# Shaping a nanobody against a TusA family sulfurtransferase

An arginine projects from a helix of our target, a TusA family sulfurtransferase from Poseidonia, offering a positive charge and hydrogen-bond donors beside a patch of valines and leucines. What kind of nanobody suits such a surface? All structures and outcomes here come from a prediction model, and real binding may differ.

Target: MAEKKSEVKATHRLDVLGFYCPVPVVKTRQTLHKLTNGDVLEVLADDPETLHDMPLLLNRSQHQLLGIVNENGEIRFTIEVIK

Starting nanobody: QVQLVESGGGLVQAGGSLRLSCAASGRTFSRNIMGWFRQAPGKERDIVAAISSSGGSTYYADSVKGRFTISRDNAKNTVYLQMNSLKPEDTAVYYCNAVYFVDDRPSPYGSWGQGTQVTVSS

Computed backbone of the complex, before any changes:
């Protein structure tokens, strides 16, 4: 039901499958730094620590975590870049 | 409040080595992913290395892989950067901080230290 309201087209994708802490957070941070206001970044991860670390990263920024989808150990973060 | 004090910088010839230290105050040090960052004149502050809260895993930028080693001692609230085979391109002010902070935004919960200057002459 929320799928249609939350269906935001990603403009960029970051694949960090197979990486462990601290790599997913570092790569997400670096990517957000390069993007521009209005971009939507989709981050694909499978380290369960990202469920803790990604909100911590974003809480100290203006970027907005639009959603987290966890399907069979693959975790997709959708982030709106706000600068 | 966390205070960060970087030290160990200096002037060194290309090919030389330096060991940087970062002393942190505050009990949240052992819970944070910590990183070393550097900023050359006219450039943005870029991450060069990061280390997990336990010290078990690391990240290195491609430009420093194989030359720099990050480590930590959580009992001393200290993060280290061993820099070997230094190049003139490594010349910068080096800072440590938790990776969770976004450089380009104000943060009421963290601040940058003064940094430590590393100058590599050819």
């Amino acid at each position: 039901m929320a799928e249609k309201k939350s269906e935001v087209k990603a403009t960029h994708r970051l694949d960090v499958l197979g990486f462990y802490c601290p790599v997913p957070v570092v790569k997400t941070r670096q990517t957000l730094h390069k993007l521009t206001n209005g971009d939507v970044l989709e981050v694909l991860a499978d380290d369960p620590e990202t469920l803790h670390d990604m909100p911590l990263l974003l809480n100290r920024s203006q970027h907005q975590l639009l959603g987290i989808v966890n399907e069979n150990g693959e975790i997709r973060f959708t982030i709106e870049v706000i600068k | 409040q966390v205070q960060l004090v970087e030290s160990g910088g200096g002037l060194v010839q290309a090919g030389g080595s330096l060991r940087l230290s970062c002393a942190a105050s505050g009990r949240t040090f052992s819970r944070n992913i910590m990183g070393w960052f550097r900023q050359a004149p006219g450039k943005e502050r870029d991450i060069v290395a990061a280390i997990s809260s336990s010290g078990g895993s690391t990240y290195y930028a491609d430009s420093v892989k194989g030359r720099f080693t990050i480590s930590r001692d959580n009992a001393k609230n200290t993060v280290y950067l061993q820099m070997n085979s230094l190049k003139p391109e490594d010349t910068a002010v080096y800072y440590c901080n938790a990776v969770y902070f976004v450089d380009d935004r104000p943060s009421p919960y963290g601040s940058w230290g003064q940094g430590t200057q590393v100058t590599v002459s050819s």

Numbering is sequential along each chain, with no antibody scheme. The arginine is the target's R29, and the binder's CDR3 loop surrounds it and reaches target L56, L57 and R60. CDR1 and CDR2 meet the target around C21 and P22, while the framework lies along the R29 helix. Every mutation is in the binder, and each variant is compared with the parent, the best design up to that point.

## S107→I

What happens when CDR3 takes on a branched hydrophobic side chain through S107→I? Predicted binding is much weaker. The serine has no consistent contact with the target, and the variant cannot be placed reliably, so contacts do not explain the loss.

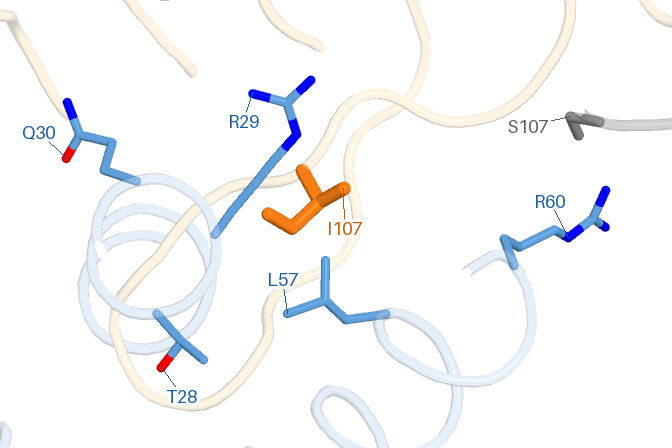
S107→I overlaid on the parent's pose near target R29, L57 and R60, with the old side chain gray, the new one orange and target residues blue. In every panel, a dashed line is a polar contact in that particular model; the text follows the consensus of the predictions, so the two can differ.

## Y59→T

How does Y59→T in CDR2 fare? It weakens predicted binding, and the binding mode becomes uncertain. The tyrosine covers target V23 and V26 and hydrogen-bonds to Q30. Threonine keeps a hydroxyl but is probably too short to span that surface.

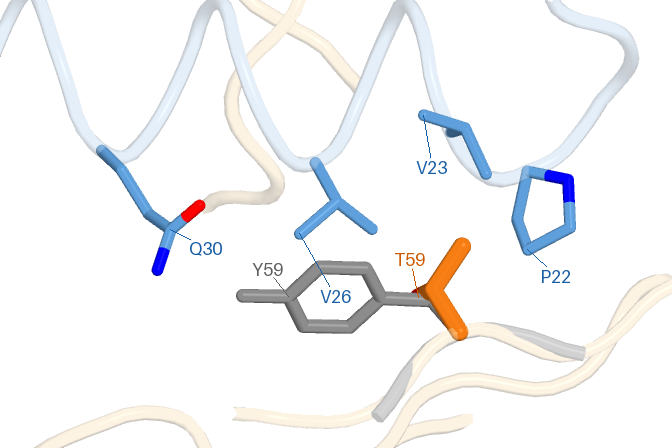
Y59→T overlaid on the parent's pose, with target V23, V26 and Q30.

## Y59→L and R105→S

What about Y59→L together with R105→S in CDR3? Predicted binding is far weaker, with no dependable pose. The pair removes both the ring over the target's valines and the arginine that rests against target Q62. Either could be responsible.

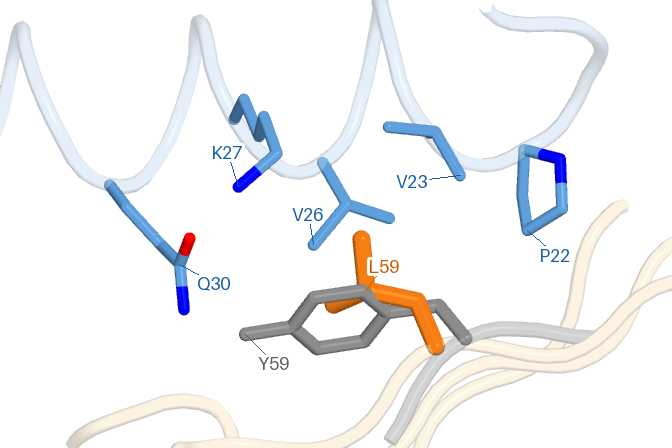
Y59→L beside target V23, V26 and Q30.

## Y100→R

Does Y100→R suit CDR3? The variant is predicted to bind much more weakly, and its placement is unresolved. The tyrosine lies against target V25, L56 and L57 and hydrogen-bonds to D53. Arginine could in principle pair with D53, but its charge is probably a poor match for the hydrophobic neighbors.

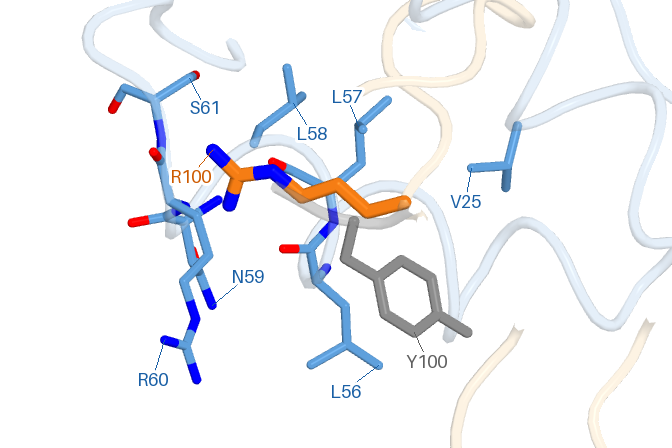
Y100→R overlaid on the parent's pose, with target V25, L56, L57 and R60.

## Y59→I

Can Y59→I fill the tyrosine's role? Predicted binding is weaker, and no convincing complex emerges. Isoleucine is hydrophobic like target V23 and V26, but lacks the tyrosine's flat face and its hydroxyl for Q30. Hydrophobicity alone appears insufficient.

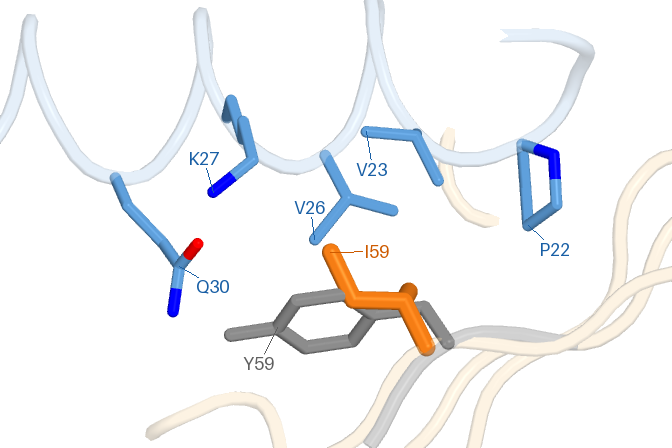
Y59→I beside target V23, V26 and Q30.

## A50→H

What does A50→H do at the base of CDR2? It makes predicted binding much weaker and leaves the pose in doubt. Alanine's methyl group sits against target P22, where a larger, polar ring plausibly has no room.

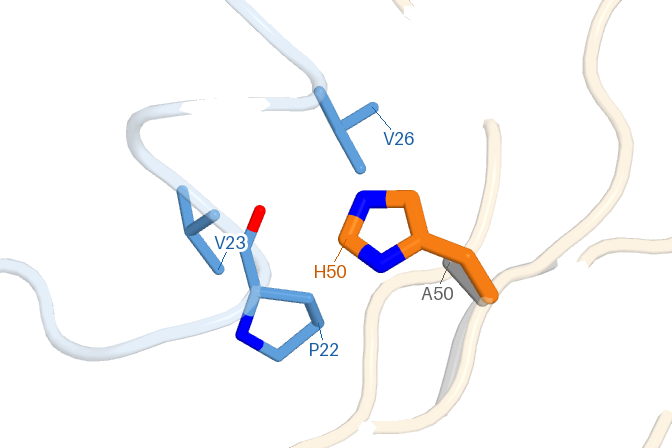
A50→H overlaid on the parent's pose, with target P22, V23 and V26.

## T58→S

Does removing a methyl group from CDR2 through T58→S matter? Predicted binding is stronger, and this variant becomes the parent. Both residues only graze target P22 and V23, while binder V102 in CDR3 gains contact with target L57. The benefit may be indirect, since the local contacts do not account for it.

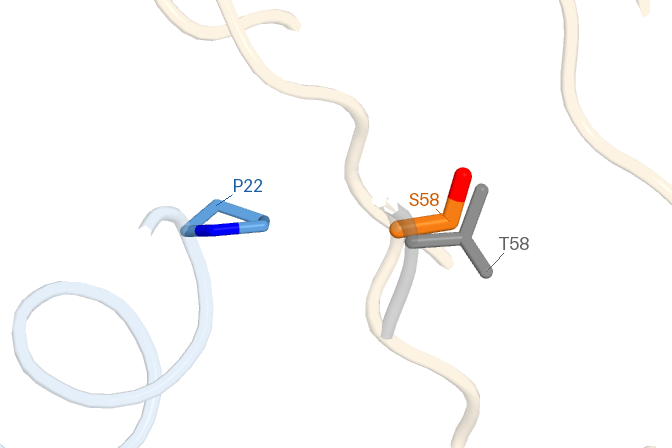
T58→S near target P22.

## S107→F

How does an aromatic ring fare in CDR3 with S107→F? Predicted binding is far weaker. The serine still has no regular target partner, and the variant yields no trustworthy pose. This parent may lack room for a large side chain here, though no contacts show that.

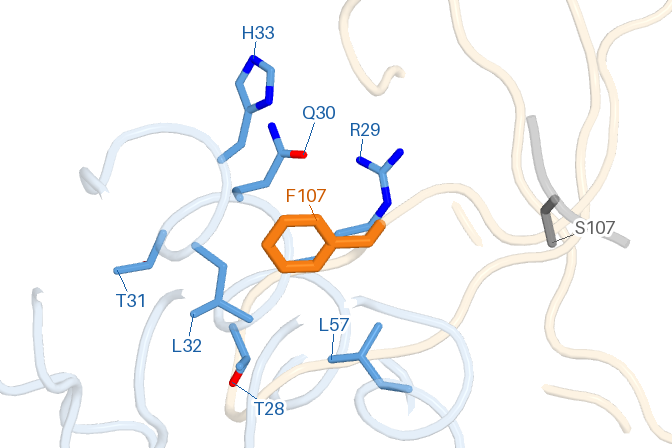
S107→F overlaid on the parent's pose, with target R29, L32, H33 and L57.

## I33→Y

What follows from I33→Y in CDR1? Much weaker binding is predicted, with no settled orientation. Isoleucine fits against target C21 and P22, and the longer tyrosine probably crowds that loop.

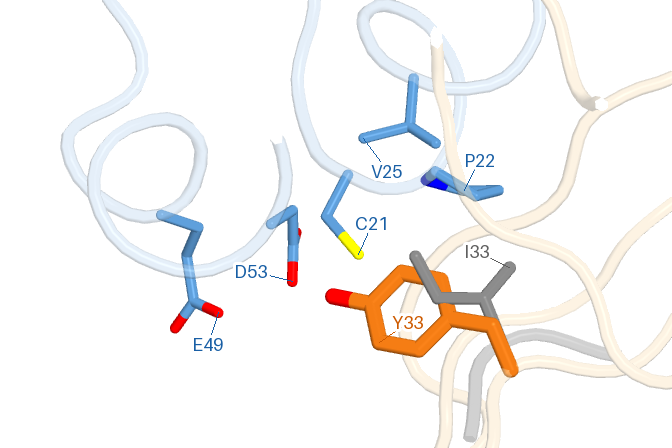
I33→Y overlaid on the parent's pose, with target C21, P22, V25 and D53.

## V99→L

Is V99→L, an extra carbon in CDR3, useful? It weakens predicted binding. Leucine contacts target V25 and V26, but the backbone hydrogen bonds from binder positions 99 and 101 to target R29 disappear, as does binder V102's contact with L57. The added bulk seems to displace the loop, costing more than the new packing returns.

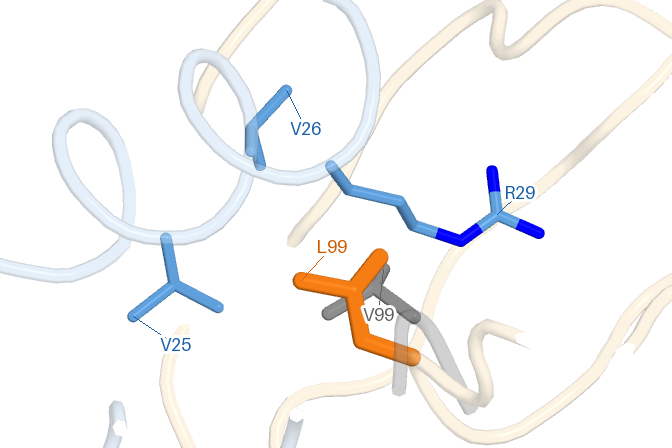
V99→L with target V25, V26 and R29.

## S53→G and F101→G

What do two glycines, S53→G in CDR2 and F101→G in CDR3, bring? Predicted binding is stronger, and both pass into the new parent. Position 53 has no lasting target contact before or after. G101 gives up the phenylalanine's contact with target R60 but keeps the backbone hydrogen bond to R29, and binder P108 now meets R60. Removing the ring may let CDR3 settle differently, although neither mutation is tested alone.

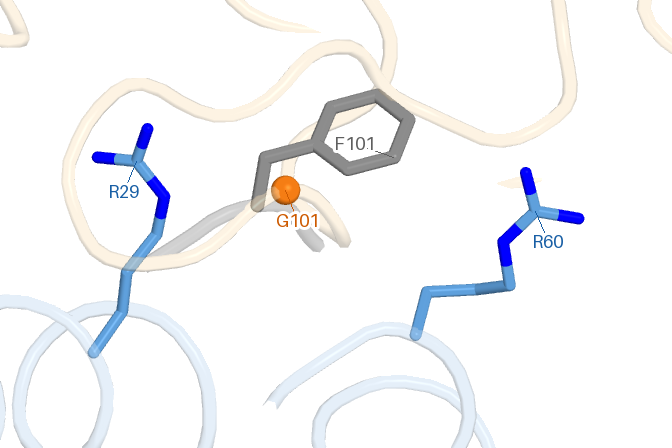
F101→G with target R29 and R60.

## Y100→L and G101→R

How does CDR3 respond to Y100→L with G101→R? The pair gives weaker predicted binding. L100 touches target V25, D53 and L57 but loses the tyrosine's contact with L56. R101 only brushes the like-charged target R60 and lacks glycine's backbone bond to R29. Binder F37 and V99 also lose R29, and V102 loses target L32, suggesting a wider disturbance that cannot be assigned to either mutation.

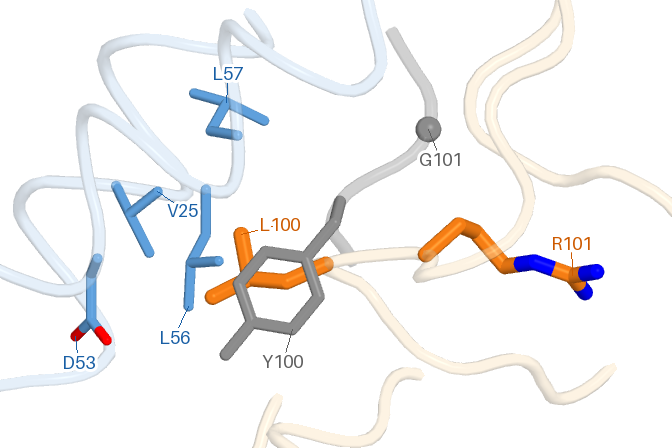
Y100→L and G101→R with target V25, D53, L56 and L57.

## S58→P and P108→T

What if CDR2 gains a proline and CDR3 loses one, through S58→P and P108→T? Predicted binding is weaker. T108 replaces proline's packing against target R60 with a hydrogen bond. P58 remains marginal, skimming target P22, but neighboring binder S57 loses its hydrogen bond to the backbone of target C21. Altered backbone geometry in either loop could be the cause.

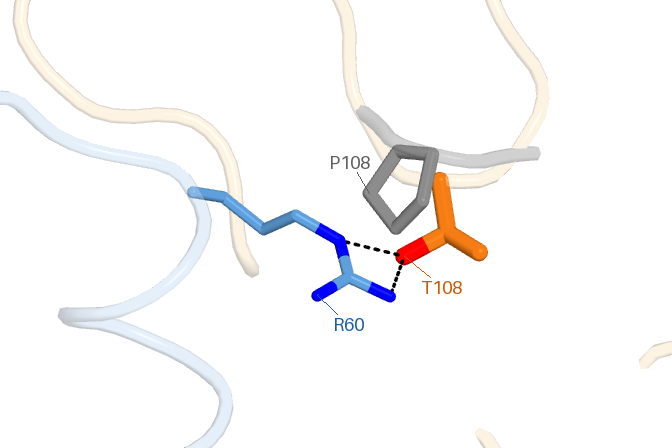
P108→T beside target R60.

## S107→F on the current parent

What does S107→F do now? This time predicted binding is stronger, and the mutation is kept. Where serine made no stable contact, the ring lies against target L56, N59 and R60. Binder Y100 gains contact with D53, and G101 forms a backbone-to-backbone hydrogen bond with L57. These gains apparently outweigh binder V102's lost contacts with L32 and S61 and binder D103's lost salt bridge to K83.

Only S53→G and F101→G separate this variant from the earlier S107→F. Since F101 also lay against R60, its removal plausibly makes room for the new ring.

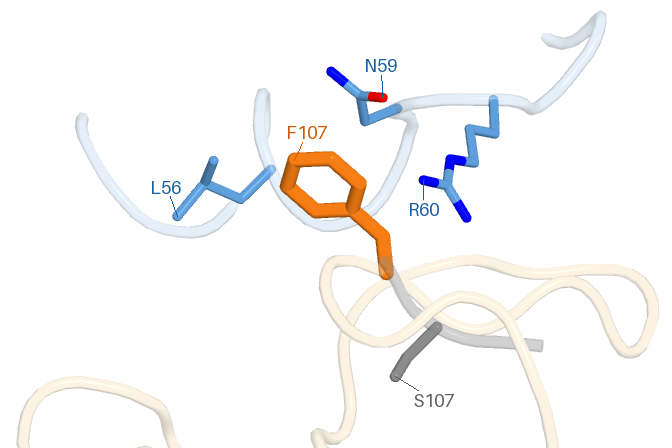
S107→F with target L56, N59 and R60.

## I51→T and F107→L

How does I51→T in CDR2 combine with F107→L? The combination weakens predicted binding. Position 51 stays at the fringe of target P22, while L107 keeps R60 but no longer reaches L56 or N59. Reduced coverage is a likely explanation, though I51→T could also affect the binder's own packing.

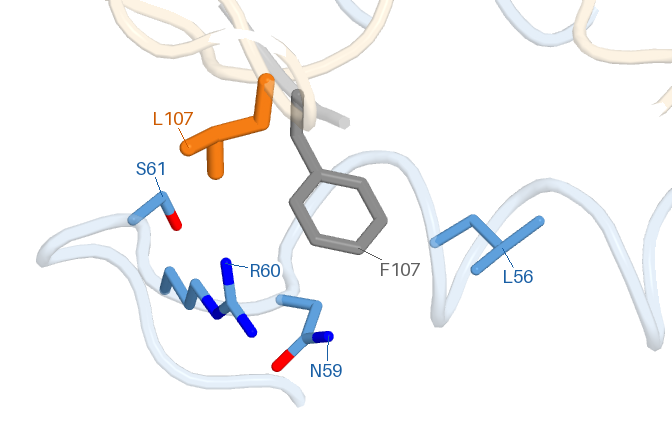
F107→L with target L56, N59 and R60.

## Y100→D and F107→I

What comes of Y100→D with F107→I? Predicted binding is much weaker. D100 gives up the ring's contacts with target L56 and L57 and puts a negative charge near target D53. I107 finds no steady partner, and binder G101 loses its bond to L57. A new backbone hydrogen bond from D100 to target R60, and contact between binder Y109 and R60, apparently cannot offset the repulsion and lost packing.

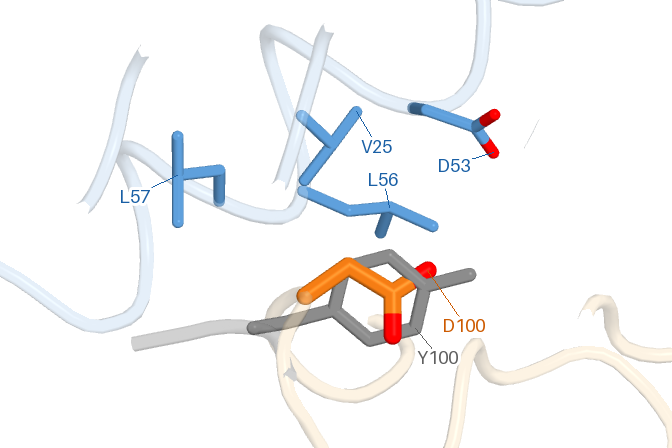
Y100→D with target V25, D53, L56 and L57.

## Y59→R and G101→Y

Do Y59→R and G101→Y work together? Far weaker binding is predicted, and the complex has no reliable arrangement. Arginine brings charge to where tyrosine meets target V26 and Q30. Y101 adds bulk where glycine's backbone bonds to target R29 and L57. Either could disrupt the fit.

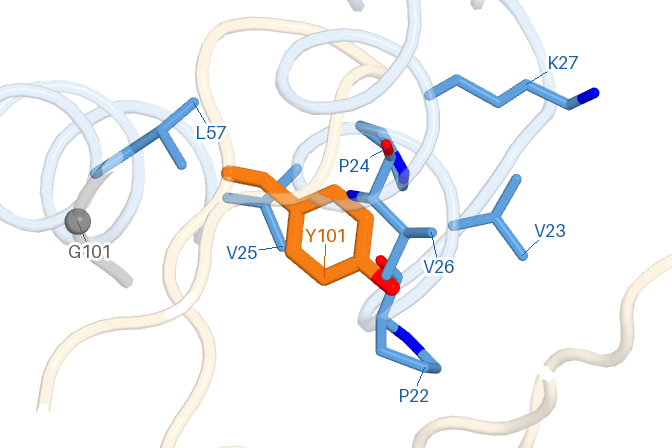
G101→Y overlaid on the parent's pose, with target V25, V26 and L57.

## S57→G and Y59→F

What happens when CDR2 sheds two hydroxyls through S57→G and Y59→F? Predicted binding is stronger, and both mutations are retained. F59 loses the hydrogen bond to target Q30 but covers V23 as well as V26. G57 loses the bond to target C21's backbone and only skims C21 and P22, while binder Y100 loses contact with D53. The credit cannot be divided, but the result suggests that the ring at 59 matters more than its hydroxyl.

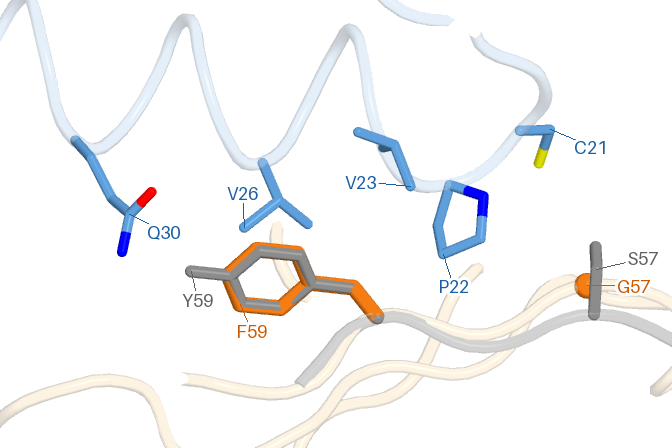
S57→G and Y59→F with target C21, P22, V23, V26 and Q30.

## The resulting design

The best design carries S53→G, S57→G, T58→S, Y59→F, F101→G and S107→F. Its predicted binding is much stronger than that of the starting nanobody, and its interface is modelled with confidence.

Final nanobody: QVQLVESGGGLVQAGGSLRLSCAASGRTFSRNIMGWFRQAPGKERDIVAAISGSGGGSFYADSVKGRFTISRDNAKNTVYLQMNSLKPEDTAVYYCNAVYGVDDRPFPYGSWGQGTQVTVSS

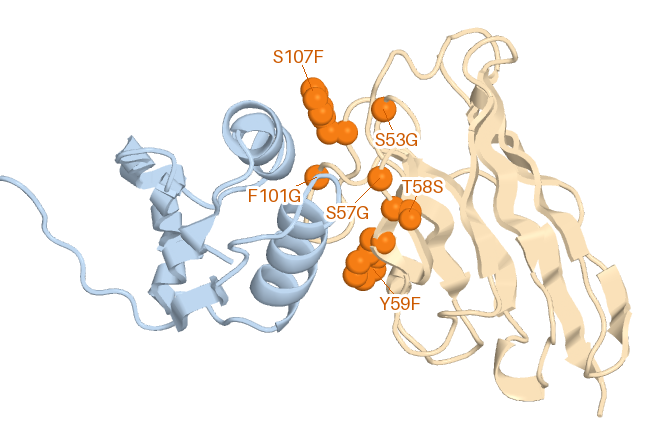
The whole final complex, with the target pale blue, the binder pale orange and side chains that differ from the start as orange spheres.

## What this target wants

The predictions favor a CDR3 backbone that hydrogen-bonds to target R29 through binder positions 99 and 101, with 101 also bonding to L57. Valine at 99 and glycine at 101 suit that close approach.

They also favor aromatic rings at binder position 59 over target V23 and V26, at 100 against L56 and L57, and at 107 against N59 and R60. The ring at 107 helps only with the glycines at 53 and 101 in place.

Near target C21 and P22, compact hydrophobic residues such as binder I33 and A50 are preferred. Binder F37, E44 and I47 support the interface along the R29 helix, while V102 and D103 meet target H63, although none of these is varied.

The predictions argue against extra bulk at binder positions 33, 50 and 99, charge at 100, and non-aromatic replacements for the rings at 59, 100 and 107.